Fitting a nanobody to a charged helical surface

A surface that mixes charged and oily side chains poses a chemical problem: a binder must cover the hydrocarbon without stranding charges away from water. The site here, on the helices of a tetratricopeptide repeat protein from Pseudomonadota, was of that kind, with glutamates and arginines set among leucines and prolines. All structures and binding effects described here were computed, and none was measured.

Target sequence: MTQGKIADILQARGQLEEALRIRTEELPVYERLGDVRSKAVTQGKIADILQARGQLEEALRIRTEEELPVYERLGDVRELLVCRAKIALNLLARKAPDDRQPANILLCLALAEAQRLGLPEAGQIAQILNHFEMDCGGAPLQPSGTANADQ

Starting nanobody sequence: QVQLQESGGGLVMTGGSLRLSCAVSGRTVVPFVMAWFRQAPGKEREFVSGMRVLTGRTYSADSVKDRFTISRDKTKNTVYLQMNSLKPEDTAVYYCAASKRAPGDGYNLPGAYDYWGQGTQVTVSS

The two are predicted to dock like this:
């Protein structure tokens, strides 16, 4: 089976250093193959491990600078919404009051997209919003630079 | 919708300093990158300095990196460009820009930015 499945098991068992090593070794393979999507997915898994290790700034850098731009370029709507939700959680883990508003906005954008597409992530994002005592109805989502604003 | 308004331009002598401000309003989007661009008459709009808003990482064009500093006041939702040791070749209209997208290595390209201010003139005289 793939080393990626081994890393998933190790992360679930709390063996974060070995999981990180495996994910990091996958990156040059995808780079040589020109597989930009698999590279971005692997970067996201690295960011998950780094966040679990308390390396919040490096995790956030990877999600916003290495991962999200690829999903935007590819038009991968499902990965985009998931990545936005993970960025929001990364921000909330920093426990800085100024991060609450951007996290709320990102979660609400991700929720709206997951609901529009009928994806199971909608339930997960709603639970995150409830946990942090956030909602999307009290701070209306405006059509801004999203698909509606571009049409 | 995000709206950007620049201020702080004007006339200054060579060697002087200016601080440009960019007020950000309309907070229904998370701007991932904010940047300053400039355009001299007859030239293309060029990157000056930018900031990744969520991490605070900054980037500047080589021609200005020792003289210009981008910064942000989170409480006022304002981005600044501190310009020191100004030269006549810095004369241009300066534009504030913001992206709701997360540009990777393309942060220095105007096409990466979704929102633009109207510009503020900076003139550096001899």
């Amino acid at each position: 089976m793939t080393q990626g499945k081994i890393a998933d098991i190790l992360q679930a068992r709390g063996q974060l250093e070995e999981a990180l090593r495996i994910r990091t070794e996958e990156l040059p393979v995808y780079e040589r193959l020109g597989d930009v999507r698999s590279k971005a997915v692997t970067q996201g898994k690295i960011a998950d491990i780094l966040q679990a290790r308390g390396q919040l700034e490096e995790a956030l850098r990877i999600r916003t600078e290495e991962e999200l731009p690829v999903y935007e370029r590819l038009g991968d709507v499902r990965e985009l919404l998931v990545c936005r939700a993970k960025i929001a959680l990364n921000l909330l883990a920093r426990k800085a009051p100024d991060d609450r508003q951007p996290a709320n906005i990102l979660l609400c954008l991700a929720l709206a997209e997951a609901q529009r597409l009928g994806l199971p992530e909608a339930g997960q994002i709603a639970q995150i919003l409830n946990h942090f005592e956030m909602d999307c109805g009290g701070a209306p989502l405006q059509p801004s630079g999203t698909a509606n604003a571009d049409q | 919708q995000v709206q950007l308004q620049e201020s702080g331009g004007g006339l200054v002598m060579t060697g002087g300093s200016l601080r440009l401000s960019c007020a950000v309003s309309g907070r229904t989007v998370v701007p991932f990158v904010m940047a300053w661009f400039r355009q001299a008459p007859g030239k293309e709009r060029e990157f000056v300095s930018g900031m990744r808003v969520l991490t605070g990482r900054t980037y500047s064009a080589d021609s200005v990196k020792d003289r210009f500093t981008i910064s942000r006041d989170k409480t006022k939702n304002t981005v600044y460009l501190q310009m020191n040791s100004l030269k006549p070749e810095d004369t241009a209209v300066y534009y504030c820009a913001a992206s709701k997208r997360a540009p990777g290595d393309g942060y220095n390209l105007p096409g990466a930015y979704d929102y633009w201010g109207q510009g503020t003139q900076v003139t550096v005289s001899s």

Residues are numbered sequentially along each chain, not by an antibody scheme. Every mutation was in the nanobody, and each variant was built on and compared with the current lead, initially the starting design.

Variant 1. F32D replaced a CDR1 phenylalanine that rested against the target's T64, L68 and L106. The predicted loss was large. No reliable bound arrangement emerged, probably because aspartate removed a broad nonpolar ring and put a charge against leucines, which cannot compensate for lost water.

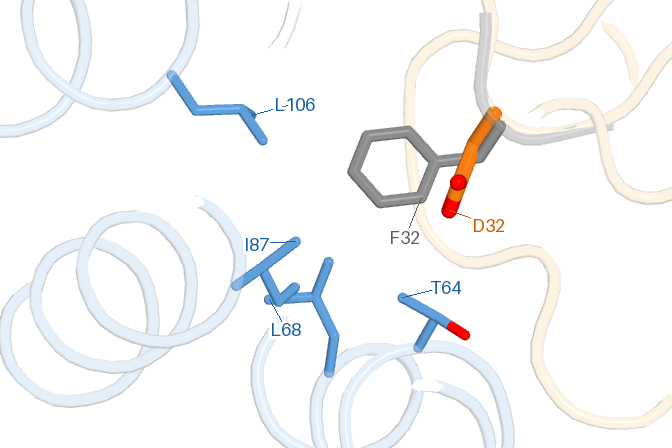
F32D laid onto the earlier design's pose, with the old side chain gray, the new one orange and target residues T64, L68, I87 and L106 blue. In every panel, a dashed line is a polar contact in that particular model; only those that persist from model to model count as bonds in the text.

Variant 2. A102D changed a CDR3 alanine that lay against the target's L68 and P69 and hydrogen-bonded through its backbone to target E72. Predicted binding was much weaker. The complex could not be modelled with confidence; aspartate may have been too large here, or poorly suited to nonpolar neighbors flanked by glutamates.

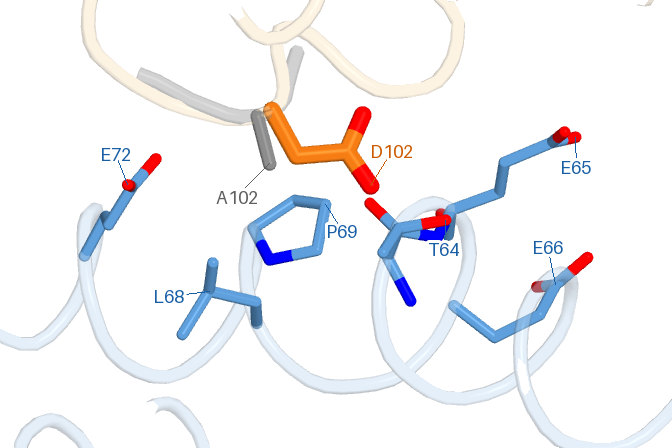
A102D laid onto the earlier design's pose, among target residues T64, E65, E66, L68, P69 and E72.

Variant 3. T28D and K100Y came together. In CDR1, T28 had grazed the target's I105, P140 and Q142, while K100 in CDR3 had just reached target E72. The pair brought a large predicted loss. With no dependable pose to inspect, neither the new charge nor the new ring could be singled out.

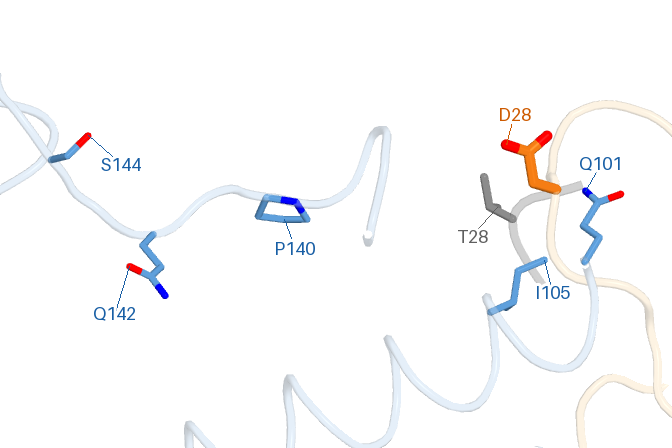
T28D with target residues Q101, I105, P140, Q142 and S144.

Variant 4. T55V swapped a hydroxyl for a methyl at a CDR2 position touching the target's L60. Predicted binding was weaker. Valine kept that contact and reached target R61, while the nanobody's R57 stopped lying against R61. The hydroxyl may have suited this partly polar spot better.

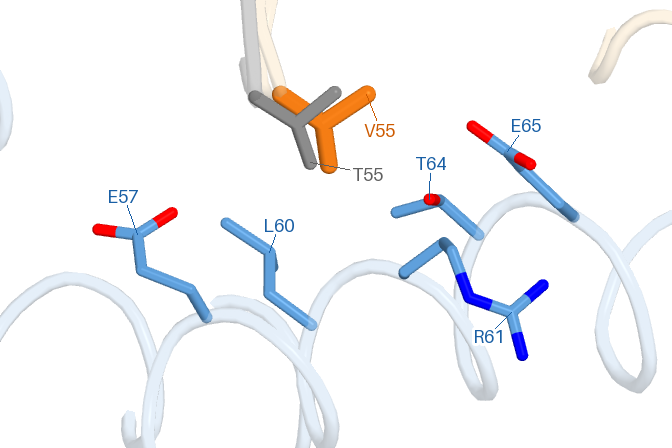
T55V with target residues E57, L60, R61, T64 and E65.

Variant 5. R52S shortened a CDR2 arginine that lay along the target's E65 and formed a salt bridge with it. The result was a predicted loss. Serine hardly reached E65, and the nanobody's F32 lost contact with target L106. Giving up both the reach and the positive charge of arginine was the likely cost.

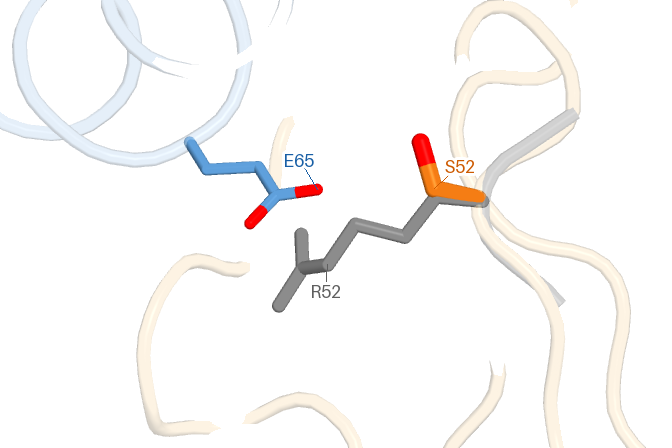
R52S with target residue E65.

Variant 6. T28L, this time a lone change at that CDR1 position, replaced the threonine that brushed the target's I105, P140 and Q142. Predicted binding was essentially unchanged. Leucine only skimmed I105, suggesting that the extra hydrocarbon found little to cover. The nanobody's R57 no longer sat close to the like-charged target R61, with no evident benefit.

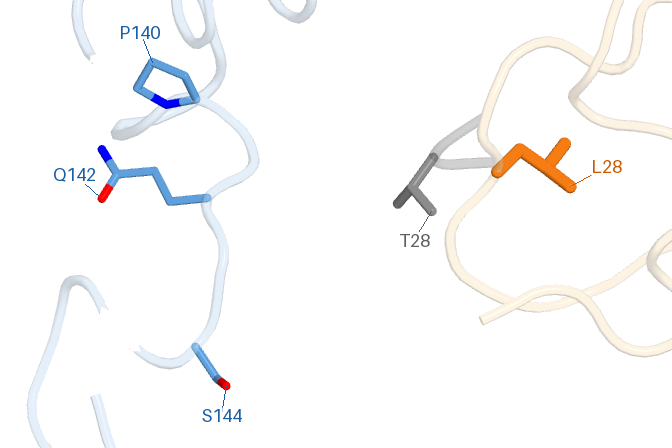
T28L with target residues P140, Q142 and S144.

Variant 7. A102I put a branched, nonpolar side chain in place of the alanine beside the target's L68, P69 and E72. A large predicted loss followed. No trustworthy pose was found. Since both aspartate and isoleucine fared badly here, limited room was a simpler explanation than charge alone.

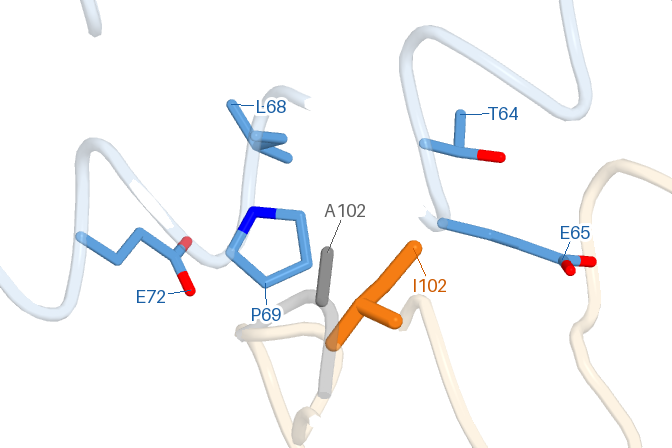
A102I with target residues T64, E65, L68, P69 and E72.

Variant 8. G104I added a side chain to a CDR3 glycine that had only glancing contact with the target's E65 and P69. Predicted binding stayed about level. Isoleucine settled against P69, but nanobody R57 lost its packing with target R61, as did nanobody A102 with target L68. The new contact may simply have offset those lost.

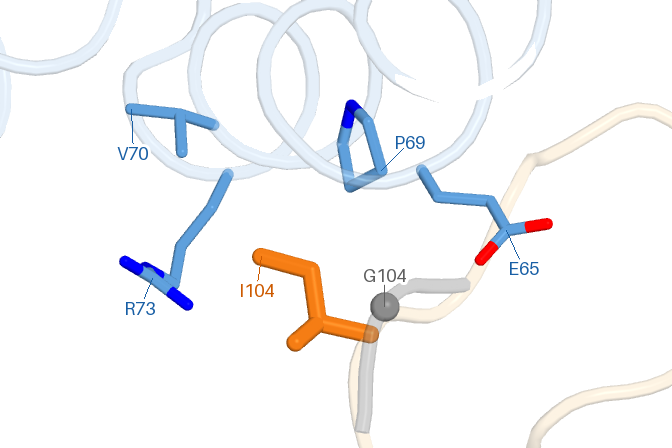
G104I with target residues E65, P69, V70 and R73.

Variant 9. K100T replaced the CDR3 lysine at the fringe of the target's E72 with a short, neutral residue. Predicted binding was stronger, and this variant became the current lead. Threonine also made only faint contact with E72, while nanobody F32 lost target L106 and nanobody A102 lost its backbone hydrogen bond to E72. These contacts did not explain the gain.

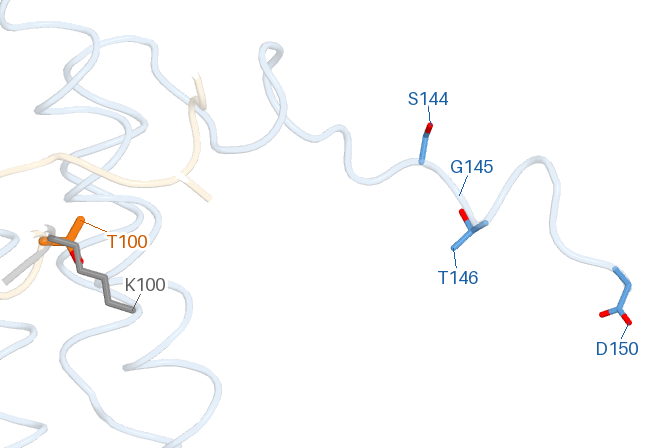
K100T with target residues S144, G145, T146 and D150.

Variant 10. P103A removed a CDR3 proline that lightly touched the target's P69. This gave a predicted gain, and the mutation joined K100T in the current lead. Alanine merely brushed target P69 and E72, but the nanobody recovered both the contact of F32 with target L106 and the backbone hydrogen bond from A102 to E72. Releasing proline's backbone constraint may have let the loop seat its neighbor better.

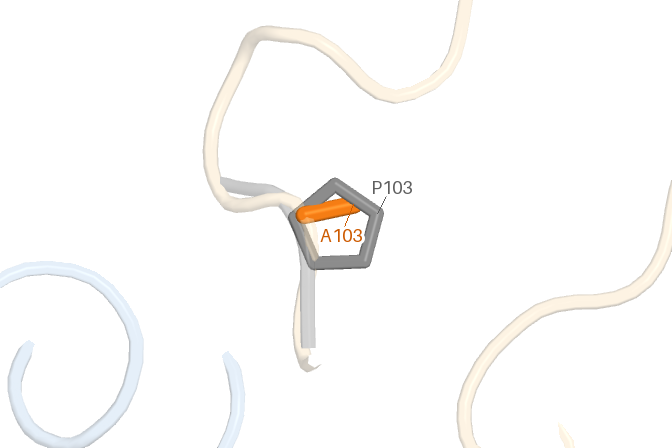
P103A, with no target residue near enough to be drawn.

Variant 11. T55N and A102L altered the CDR2 threonine against the target's L60 and the CDR3 alanine against its L68, P69 and E72. Predicted binding was far weaker. The modelled complex was too uncertain to read. Crowding by leucine would fit the earlier results at nanobody position 102, but asparagine could also have contributed.

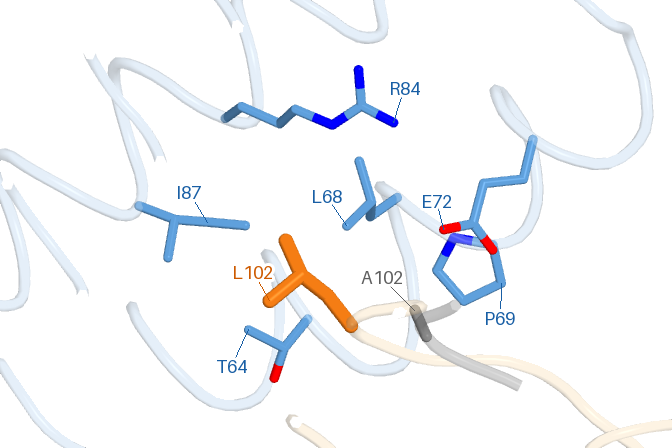
A102L laid onto the earlier design's pose, among target residues T64, L68, P69, E72, R84 and I87.

Variant 12. G106N changed a CDR3 glycine with no lasting contact with the target. There was no appreciable change in predicted binding. Asparagine found no steady partner on the target either, consistent with a position outside the interface.

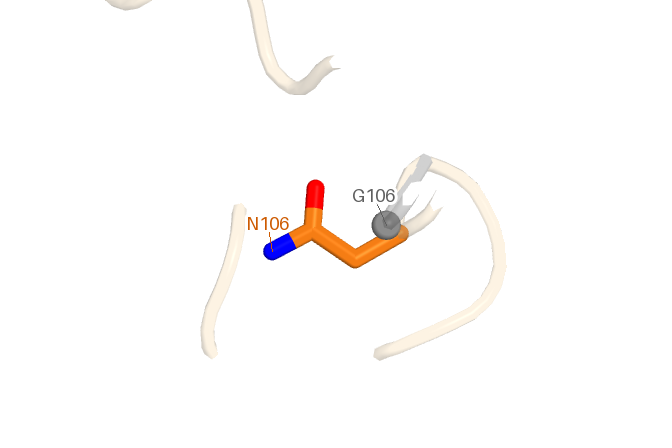
G106N, with no target residue within drawing range.

Variant 13. N108P placed proline at another CDR3 position that did not consistently touch the target. Predicted binding held roughly steady, so the current lead was kept. Proline stayed off the interface, although the nanobody's F32 gained contact with target I87. The loop apparently tolerated a more restricted backbone here.

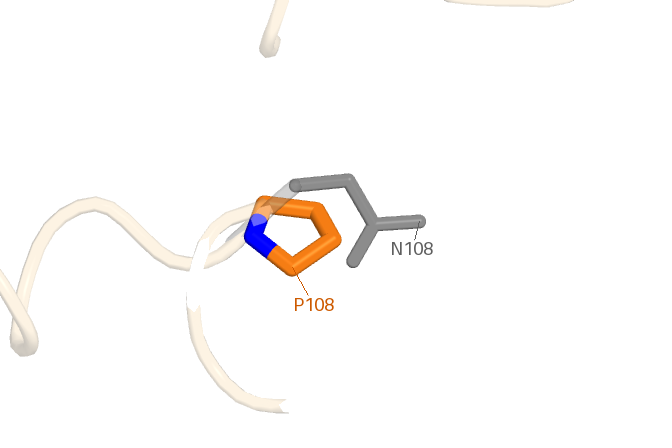
N108P, with no target residue close enough to show.

Variant 14. R52N exchanged the CDR2 arginine paired with the target's E65 for a neutral amide. Predicted binding came out weaker. Asparagine hydrogen-bonded to target T64 and E65, and nanobody F32 and T55 gained contacts with target I87 and R61, respectively. However, nanobody L54 lost target L91, and framework K74 came near the like-charged target R94. As with serine, a short neutral group seemed a poor substitute for the salt bridge.

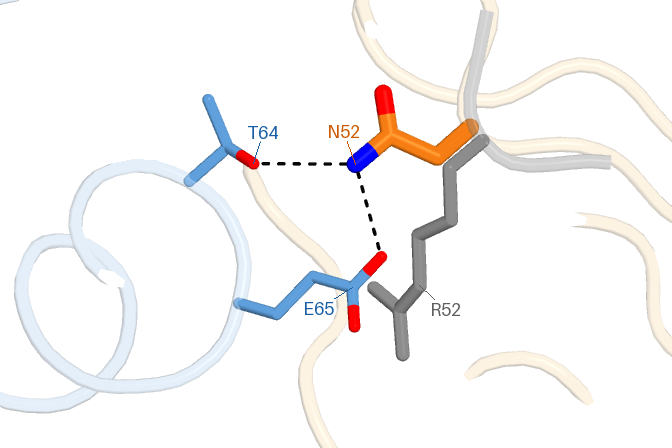
R52N with target residues T64 and E65.

Variant 15. P31L in CDR1 was combined with N108P in CDR3, where neither original residue had a persistent target contact. The pair produced a predicted gain and became the current lead. Neither new residue engaged the target steadily. Because N108P alone had made little difference, P31L probably mattered, by itself or in combination. It may have relaxed the backbone between nanobody V30 and F32, though the contacts offered no explanation.

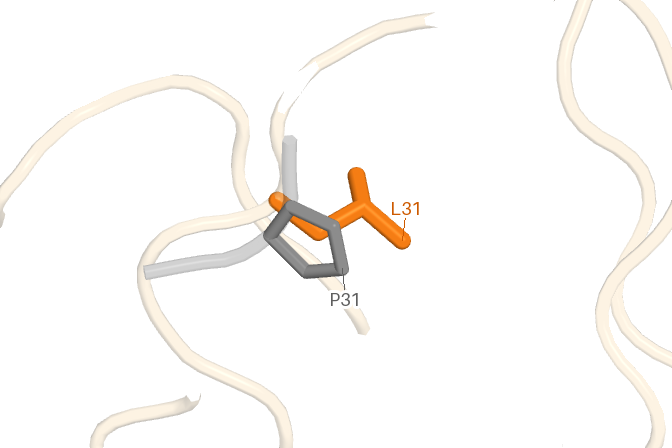
P31L, with no target residue near enough to appear.

The best design overall carried P31L, K100T, P103A and N108P. Its predicted binding was much stronger than that of the start, and its interface was modelled with confidence.

Final nanobody sequence: QVQLQESGGGLVMTGGSLRLSCAVSGRTVVLFVMAWFRQAPGKEREFVSGMRVLTGRTYSADSVKDRFTISRDKTKNTVYLQMNSLKPEDTAVYYCAASTRAAGDGYPLPGAYDYWGQGTQVTVSS

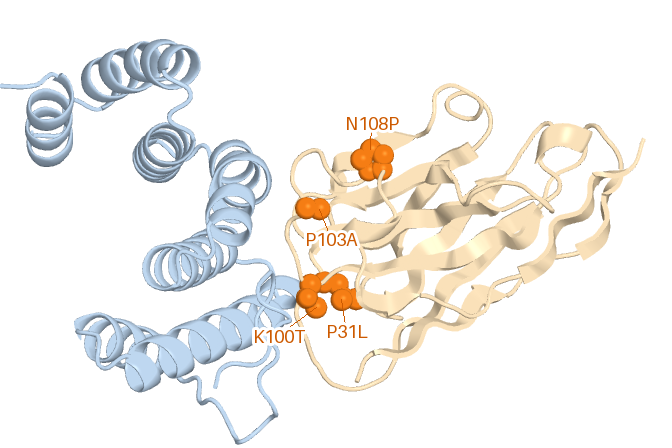
The whole final complex, with the target pale blue, the nanobody pale orange and side chains that differ from the start as orange spheres.

For this target, the predictions favored nonpolar cover from CDR1: F32 against the target's T64, L68 and L106, and V30 against its P102, I105 and L106. In CDR2 they favored a long, positive side chain at position 52, which joined nanobody R57 and Y59 around target E65, and threonine over valine at 55, beside target L60. Nanobody L54 covered target L91 and made a backbone hydrogen bond to target R94, though L54, like V30, R57 and Y59, was never varied. In CDR3 they favored a small residue at 102, fitted against target L68 and P69 with its backbone bonded to target E72.

The changes to avoid in the nanobody were aspartate at 32, short neutral residues at 52 and anything bulkier than alanine at 102. Extra hydrocarbon at 28 or 104 brought no predicted benefit. The predicted gains came from keeping the main contact residues and adjusting their neighbors, with threonine at 100, alanine at 103, and leucine at 31 together with proline at 108.